Engineer: The target is a Hedgehog/Intein (Hint) domain-containing protein from Rhodobacterales.

Target sequence: MRPSQTGEPVKARAELNAQGFSLGSRILTMDGELPVEFLSPGDRIITRDSGVAELISIRAIRTRCEMVAVMGGSLGHNKPDDDAVVPADQGVFLRDWRADALRGTPRAVVPARELTDGEFIRSLGQQNVTLHILEFDAPHILYVDGMELATELPEPLPHAA

Starting nanobody, numbered sequentially along the chain: DVQLVESGGGSVQAGGSLRLSCAASGRTFIETSMAWFRQAPGKEREFVVAIVLGDGKTSYADSVKGRFTISVDNAKDTVYLQMNSLKPEDTAVYYCAAKVEDIETGTFKIYWGLGTQVTVSS

The two are predicted to dock like this:
């Protein structure tokens, strides 16, 4: 019996992304920075990668997940504006020395847990939170509390034999 | 259903102050955030301020930082907006909004008030 064709989509478990924005996260839109919980479908969101993208849907879920605290300014260039909290699996777009250090590239998207240093960027452990999940026509990098956050993580690289 | 009723609007001279109130009533939901938006004639509605009810985190539009303060009286299910050092460009209809969780479905909805007029003259 032959395996599936090579073009078949990878797995069903990718449906549950460990991404999302907690209450009060400020999203940069064509109408300025708005708290994520007050966004609506059709809102025009400013992205780093594509200019403006239309929000197709937004849903909120109450969940329990590991959260990471990011001290104001700890990502350089006054990012974030103030102390912020993100899920540990939230993708953070890096375009400074951290991308080279973590991935060997000039730019990378990495989960926030990989940025922890125990002092300025720290795990808060598991927390009960409300996360907002934004859906677009494609993955994007959004401006959130002054950080550049990805709507999904890239697929893991295959392990080299 | 949740009903939001704004009050406290009116006319004031530039440099003056006003205090808006938004009283929430109706079926019990878990309220997660409250906000004020405003809309001036011929302009799109814009965000003014919000507060997350669980932890008190606030967000202010840059145009109002240092002049406006949001607060909540949980016992009365009321949010307040203290507006100081008012400018003519603050003239608008101010709308209260609430993000609530529907206990039955676990889904979240936004409710809007009908608005209250604020007019700031030179």
């Amino acid at each position: 019996m032959r395996p599936s064709q090579t073009g078949e989509p990878v797995k069903a478990r990718a449906e549950l992304n460990a991404q999302g924005f907690s209450l009060g996260s400020r999203i940069l839109t064509m109408d300025g920075e708005l708290p994520v919980e007050f966004l609506s479908p059709g809102d025009r969101i400013i992205t780093r990668d594509s200019g403006v993208a239309e929000l197709i849907s937004i849903r909120a879920i109450r969940t329990r997940c590991e959260m990471v605290a990011v001290m104001g300014g700890s990502l350089g260039h006054n990012k974030p504006d103030d102390d912020a909290v993100v899920p540990a699996d939230q993708g953070v777009f890096l375009r400074d020395w951290r991308a080279d250090a973590l991935r060997g590239t000039p730019r990378a998207v990495v989960p926030a847990r990989e940025l922890t240093d125990g002092e300025f960027i720290r795990s808060l452990g598991q927390q009960n939170v409300t996360l907002h999940i934004l859906e677009f026509d494609a993955p994007h990098i959004l401006y959130v509390d002054g950080m550049e956050l990805a709507t999904e993580l890239p697929e893991p690289l295959p392990h080299a034999a | 259903d949740v009903q939001l009723v704004e009050s406290g609007g009116g006319s004031v001279q530039a440099g003056g102050s006003l205090r808006l109130s938004c009283a929430a009533s109706g079926r019990t939901f878990i309220e997660t955030s409250m906000a004020w938006f405003r809309q001036a004639p011929g302009k799109e509605r814009e965000f003014v301020v919000a507060i997350v009810l669980g932890d008190g985190k606030t967000s202010y539009a840059d145009s109002v930082k240092g002049r406006f303060t949001i607060s909540v009286d949980n016992a009365k299910d009321t949010v307040y907006l203290q507006m100081n050092s008012l400018k003519p460009e603050d003239t608008a209809v101010y709308y209260c909004a609430a993000k609530v969780e529907d206990i039955e479905t676990g889904t979240f909805k936004i409710y809007w008030g009908l608005g209250t007029q604020v007019t700031v003259s030179s």

Analyst: All structures and effects described here come from a prediction model, and real binding may differ.

Engineer: What does S33G+I110V do to the starting nanobody?

Analyst: Computed binding drops sharply, and no reliable pose emerges. Binder S33 in CDR1 hydrogen-bonds to target E37 and touches target F38, which I110 in CDR3 also contacts. Glycine removes the hydroxyl and valine shortens the side chain, so either could weaken this patch.

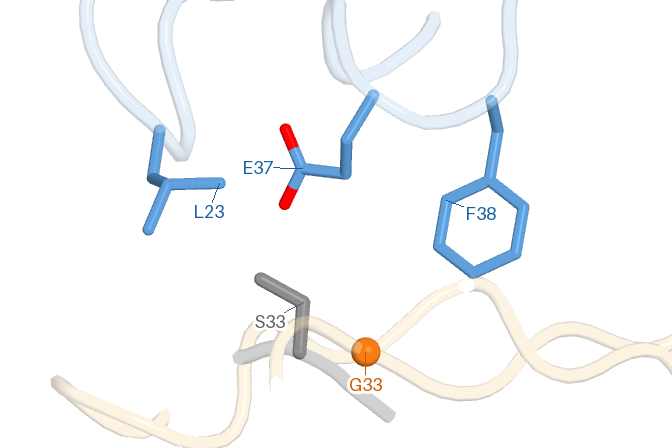
S33G near target L23, E37 and F38, with the old side chain gray, the new one orange and target residues blue. Each close-up shows one of several predicted models, with close polar atoms joined by dashes; the discussion ignores those that don't recur across predictions.

Engineer: How does E31D+K99F compare with the start?

Analyst: It is expected to be a stronger binder and becomes the running best. In CDR3, F99 gives up lysine's hydrogen bond to the target E37 backbone but keeps touching E37 and F38 and adds L23 and H132, a partly nonpolar surface that plausibly suits a ring. In CDR1, E31 had no stable contact, whereas D31 touches target L23, hydrogen-bonds to T130 and replaces binder E101 in a salt bridge with R62. Either mutation could be responsible.

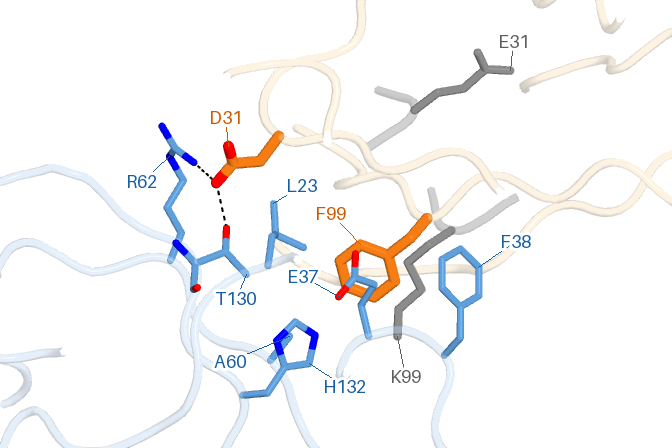
K99F and E31D with target L23, E37, F38, R62, T130 and H132.

Engineer: With both carried forward, what about F99H+I110M?

Analyst: This pair is expected to hurt. H99 keeps target E37 and F38 but loses L23 and H132, and the pose moves. M110 still meets target F38, so the smaller, more polar ring is the likelier cause.

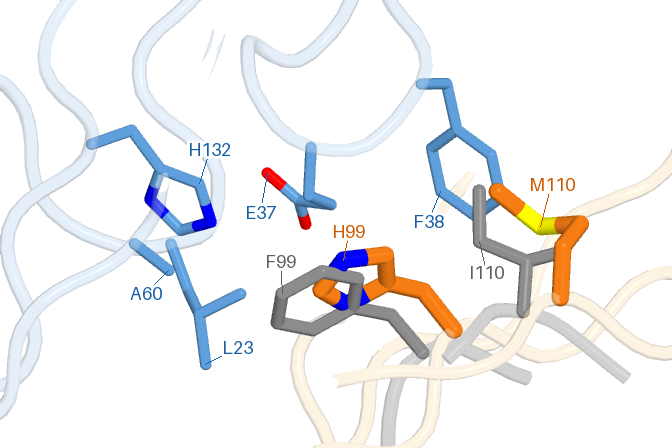
F99H and I110M beside target L23, E37, F38 and H132.

Engineer: And I30V+S59M?

Analyst: Computed binding is essentially unchanged, so the running best stays. Binder position 30 only grazes target R62 either way. In CDR2, M59 extends serine's contact with target R26 to E33, L34 and P35, while binder K57 stops resting against target G24. The wider contact brings no evident net gain.

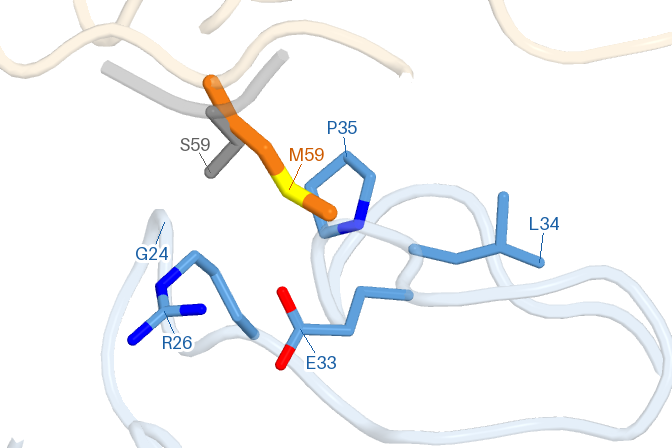
S59M with target R26, E33, L34 and P35.

Engineer: What happens with T32L+F99W?

Analyst: The candidate is expected to be a much weaker binder. In CDR1, T32 brushed target L23, and L32 has no stable partner here. W99 keeps all of phenylalanine's partners and adds target A60 and T130. Its bulk may be awkward, but the contacts don't explain so large a drop.

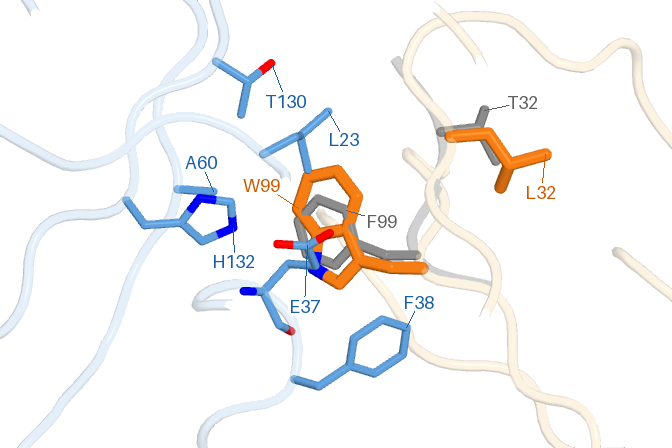
F99W and T32L with target L23, E37, F38, A60, T130 and H132.

Engineer: How does T32D+F108R fare?

Analyst: Computed binding goes down steeply. Binder F108 in CDR3 lay against target A60, I61 and T130. Arginine leaves that patch for target I58 and R59, and hydrogen-bonds to the backbone of E37 and L39. The pose changes, D32 finds no steady partner, and binder D31 loses its hydrogen bond to target T130. The new polar bonds apparently cannot offset these losses.

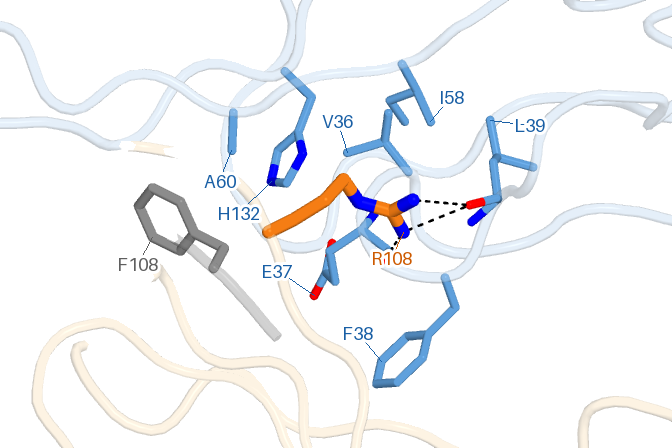
F108R among target E37, L39, I58 and A60.

Engineer: What about D31T+F108N?

Analyst: Together they are expected to hurt badly. T31 loses all of aspartate's contacts, including the salt bridge to target R62. The small, polar N108 reaches only target A60, leaving I61 and T130. Both positions lose ground, so I can't separate their effects.

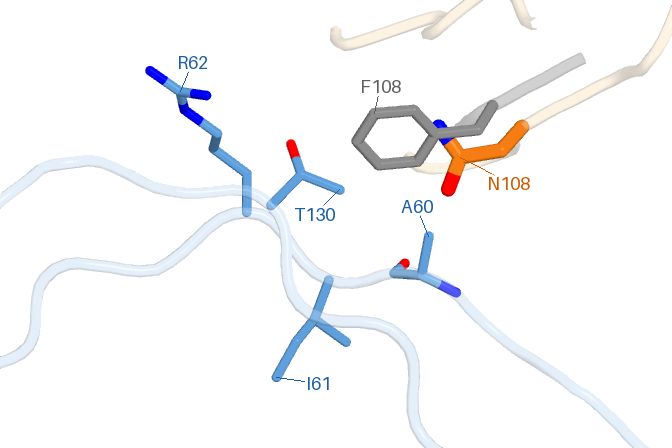
F108N beside target A60, I61, R62 and T130.

Engineer: Where does F99L+I110L land?

Analyst: Far below the running best in computed binding. L99 retains only target E37, dropping L23, F38 and H132, while L110 still touches F38. Being hydrophobic seems insufficient at binder position 99, where the flat ring spans more of the surface.

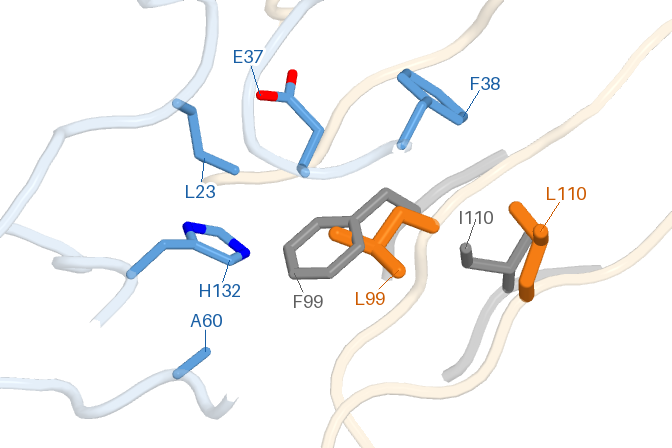
F99L and I110L with target L23, E37, F38 and H132.

Engineer: What comes of K57R+F108L?

Analyst: A much weaker binder is expected. Binder K57 in CDR2, though close to the positive target R26, forms a salt bridge with D145 and a hydrogen bond to the G24 backbone. Arginine trades these for one bond to the target L23 backbone, so keeping the charge does not preserve the geometry. L108 also loses target T130, and the binder settles differently.

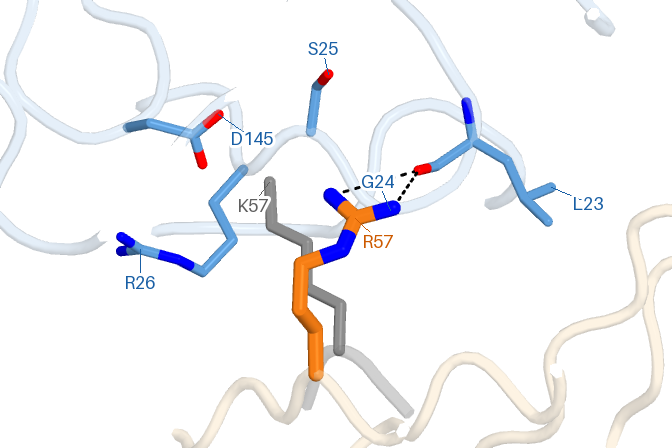
K57R near target L23, G24, R26 and D145.

Engineer: And S59L+F108W?

Analyst: Computed binding falls a long way. L59 reaches target R26, E33, L34 and P35, just as methionine did without evident harm, which points toward the tryptophan. In an altered pose, W108 keeps target A60 but exchanges I61 and T130 for Q5, T6 and G7 near the N-terminus, hydrogen-bonding to the G7 backbone. The larger ring may not fit phenylalanine's place.

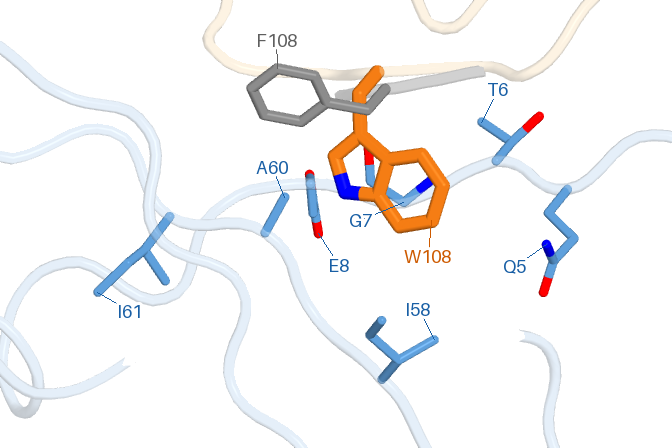
F108W with target Q5, T6, G7, A60 and I61.

Engineer: What does D31Y+F108T do?

Analyst: It is expected to hurt greatly, and the model cannot place the binder with confidence. Tyrosine removes the charge that paired with target R62, and threonine removes the ring lying on A60, I61 and T130. Either loss could matter.

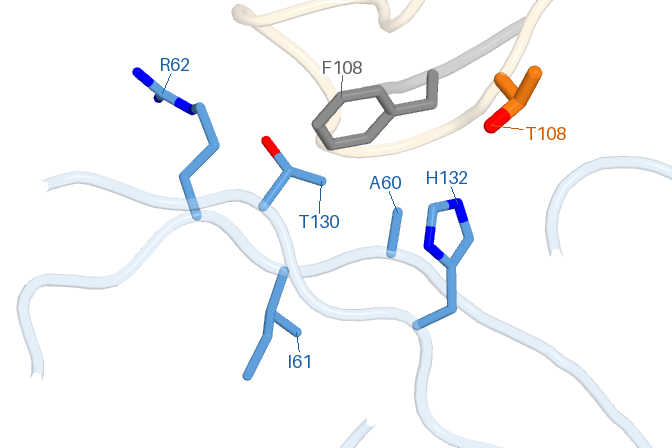
F108T near target A60, I61, R62 and T130.

Engineer: How about T32L+I110T?

Analyst: Computed binding goes up, making this the running best. L32 now sits against target L23, a hydrophobic pairing that threonine hardly made, and the smaller, more polar T110 keeps the contact with target F38. Binder D31 loses its links to target L23, R62 and T130, while binder E101 regains the R62 salt bridge. Neither mutation is isolated, but leucine's acceptance here suggests that F99W drove the drop when those two were paired.

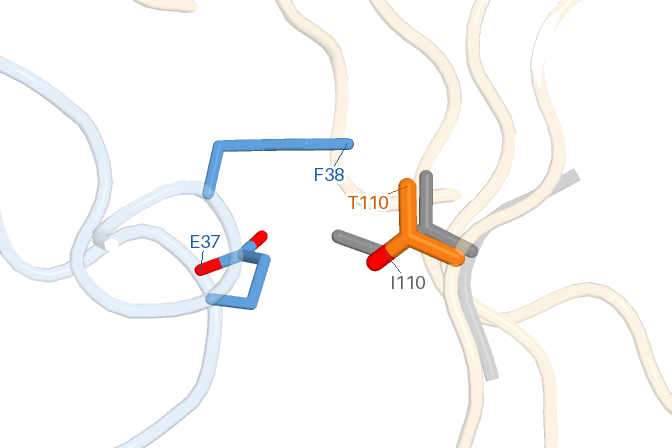
I110T beside target E37 and F38.

Engineer: Building on that design, what does A35I+A97V give?

Analyst: A candidate expected to be a far weaker binder, with no dependable pose. Binder A35 in CDR1 touches target F38, and A97 at the base of CDR3 grazes it. Larger, branched side chains may crowd that ring or disturb the nanobody's own packing.

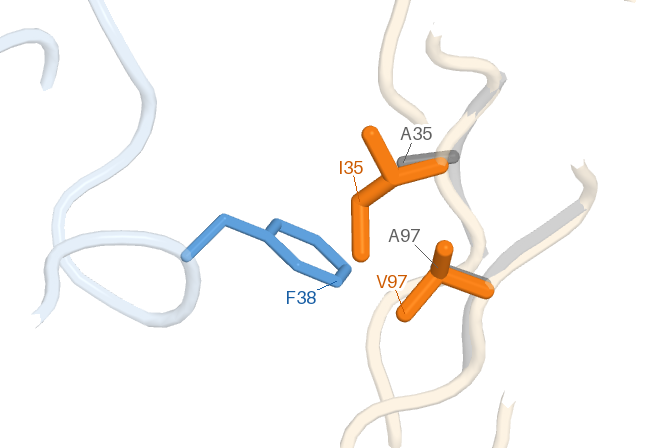
A35I and A97V near target F38, with the variant overlaid on the earlier design's pose.

Engineer: What about S33H+E101W?

Analyst: Computed binding plunges, and the pose becomes uncertain. Histidine puts a ring where a small serine hydrogen-bonded to target E37, and tryptophan in CDR3 removes the salt bridge to target R62. Crowding and the lost charge are both plausible causes.

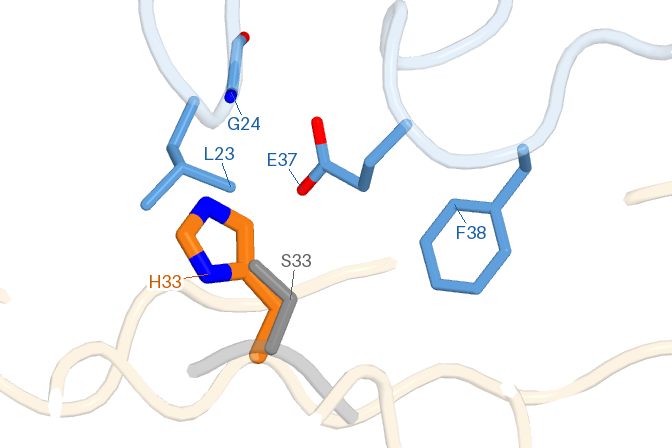
S33H among target L23, G24, E37 and F38.

Engineer: And S33N+K57L?

Analyst: These are expected to hurt severely, leaving no trustworthy pose. Asparagine can hydrogen-bond but may be too large for serine's spot beside target E37 and F38. Leucine cannot supply lysine's polar bonds to target G24 and D145.

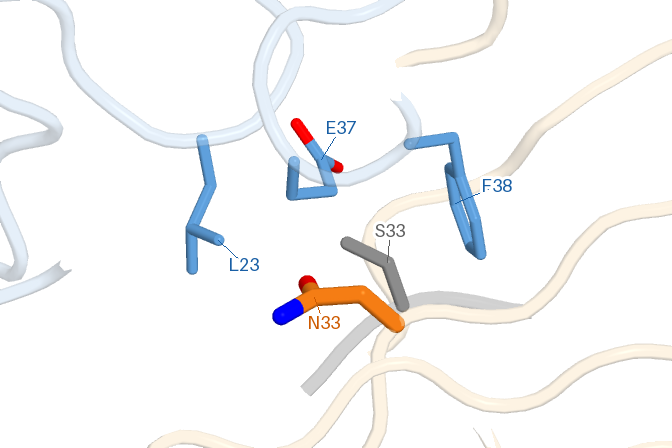
S33N near target L23, E37 and F38, with the variant superimposed on the earlier design's pose.

Engineer: How does L53A+T107I do?

Analyst: Computed binding goes down heavily, with no convincing placement. Neither binder L53 in CDR2 nor T107 in CDR3 had a stable target partner, so contacts don't explain this. They may help shape their loops.

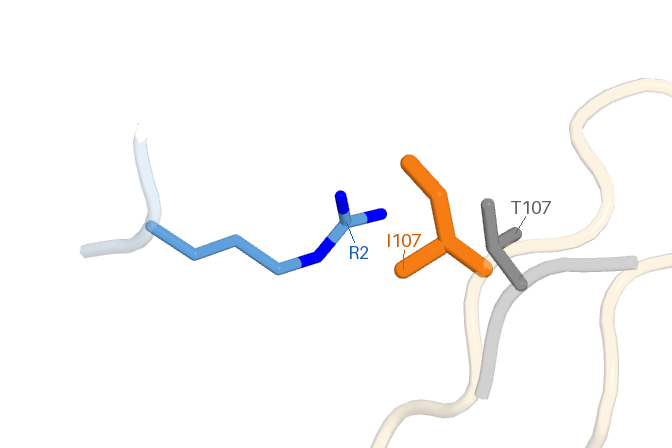
T107I with target R2, the variant placed on the earlier design's pose.

Engineer: What happens with F99V+F108Y?

Analyst: It is expected to be a much weaker binder. V99 keeps target E37 and F38 but loses L23 and H132, as histidine did. Y108 holds target A60 and T130 but loses I61. Since both contact patches shrink, tyrosine's added hydroxyl cannot be blamed alone.

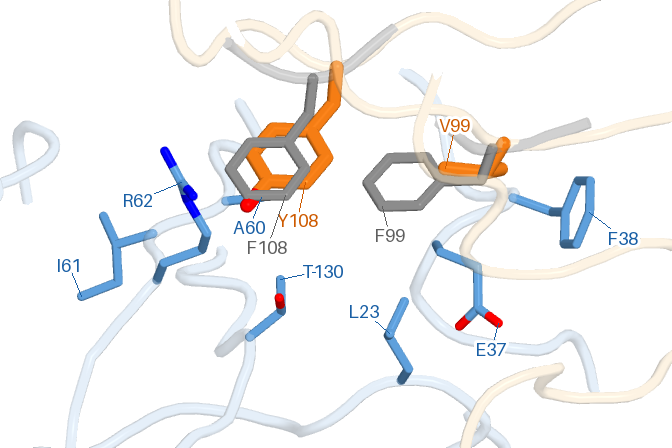
F108Y and F99V with target L23, E37, F38, A60, I61 and T130.

Engineer: Which design is best overall?

Analyst: The one carrying E31D+T32L+K99F+I110T. It has a confidently predicted interface and is expected to be a far stronger binder than the start.

Final sequence: DVQLVESGGGSVQAGGSLRLSCAASGRTFIDLSMAWFRQAPGKEREFVVAIVLGDGKTSYADSVKGRFTISVDNAKDTVYLQMNSLKPEDTAVYYCAAFVEDIETGTFKTYWGLGTQVTVSS

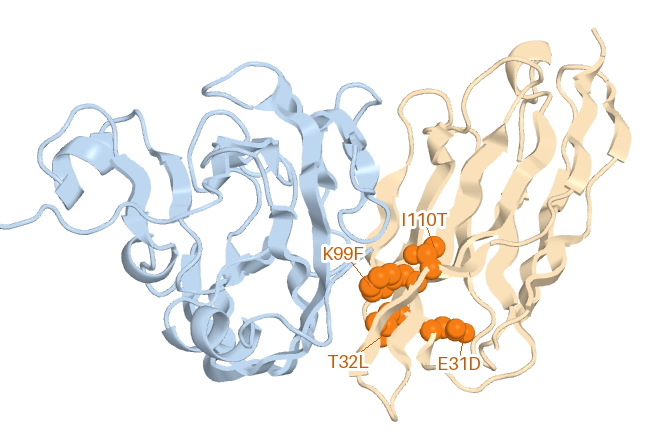
The final complex, with the target pale blue, the binder pale orange and side chains that differ from the start as orange spheres.

Engineer: So what does this target want from a binder?

Analyst: The predictions favor two phenylalanines in CDR3: F99 across target L23, E37, F38 and H132, and F108 on target A60, I61 and T130. Around target F38 they favor small side chains at binder positions 33, 35 and 97, with threonine accommodated at 110. Binder L32 and V52 cover target L23, while framework F37 and F47 meet target F38 and P35, respectively.

The favored polar links are binder S33 to target E37, binder K57 to target G24 and D145, and a binder acid, finally E101, to target R62.

They argue against replacing either phenylalanine, even with another aromatic, against changing S33 or K57, and against adding bulk at 35 and 97. Extra contacts alone promise little, and loop residues away from the target may still matter. Because every candidate changes two positions, these single-residue preferences remain inferences.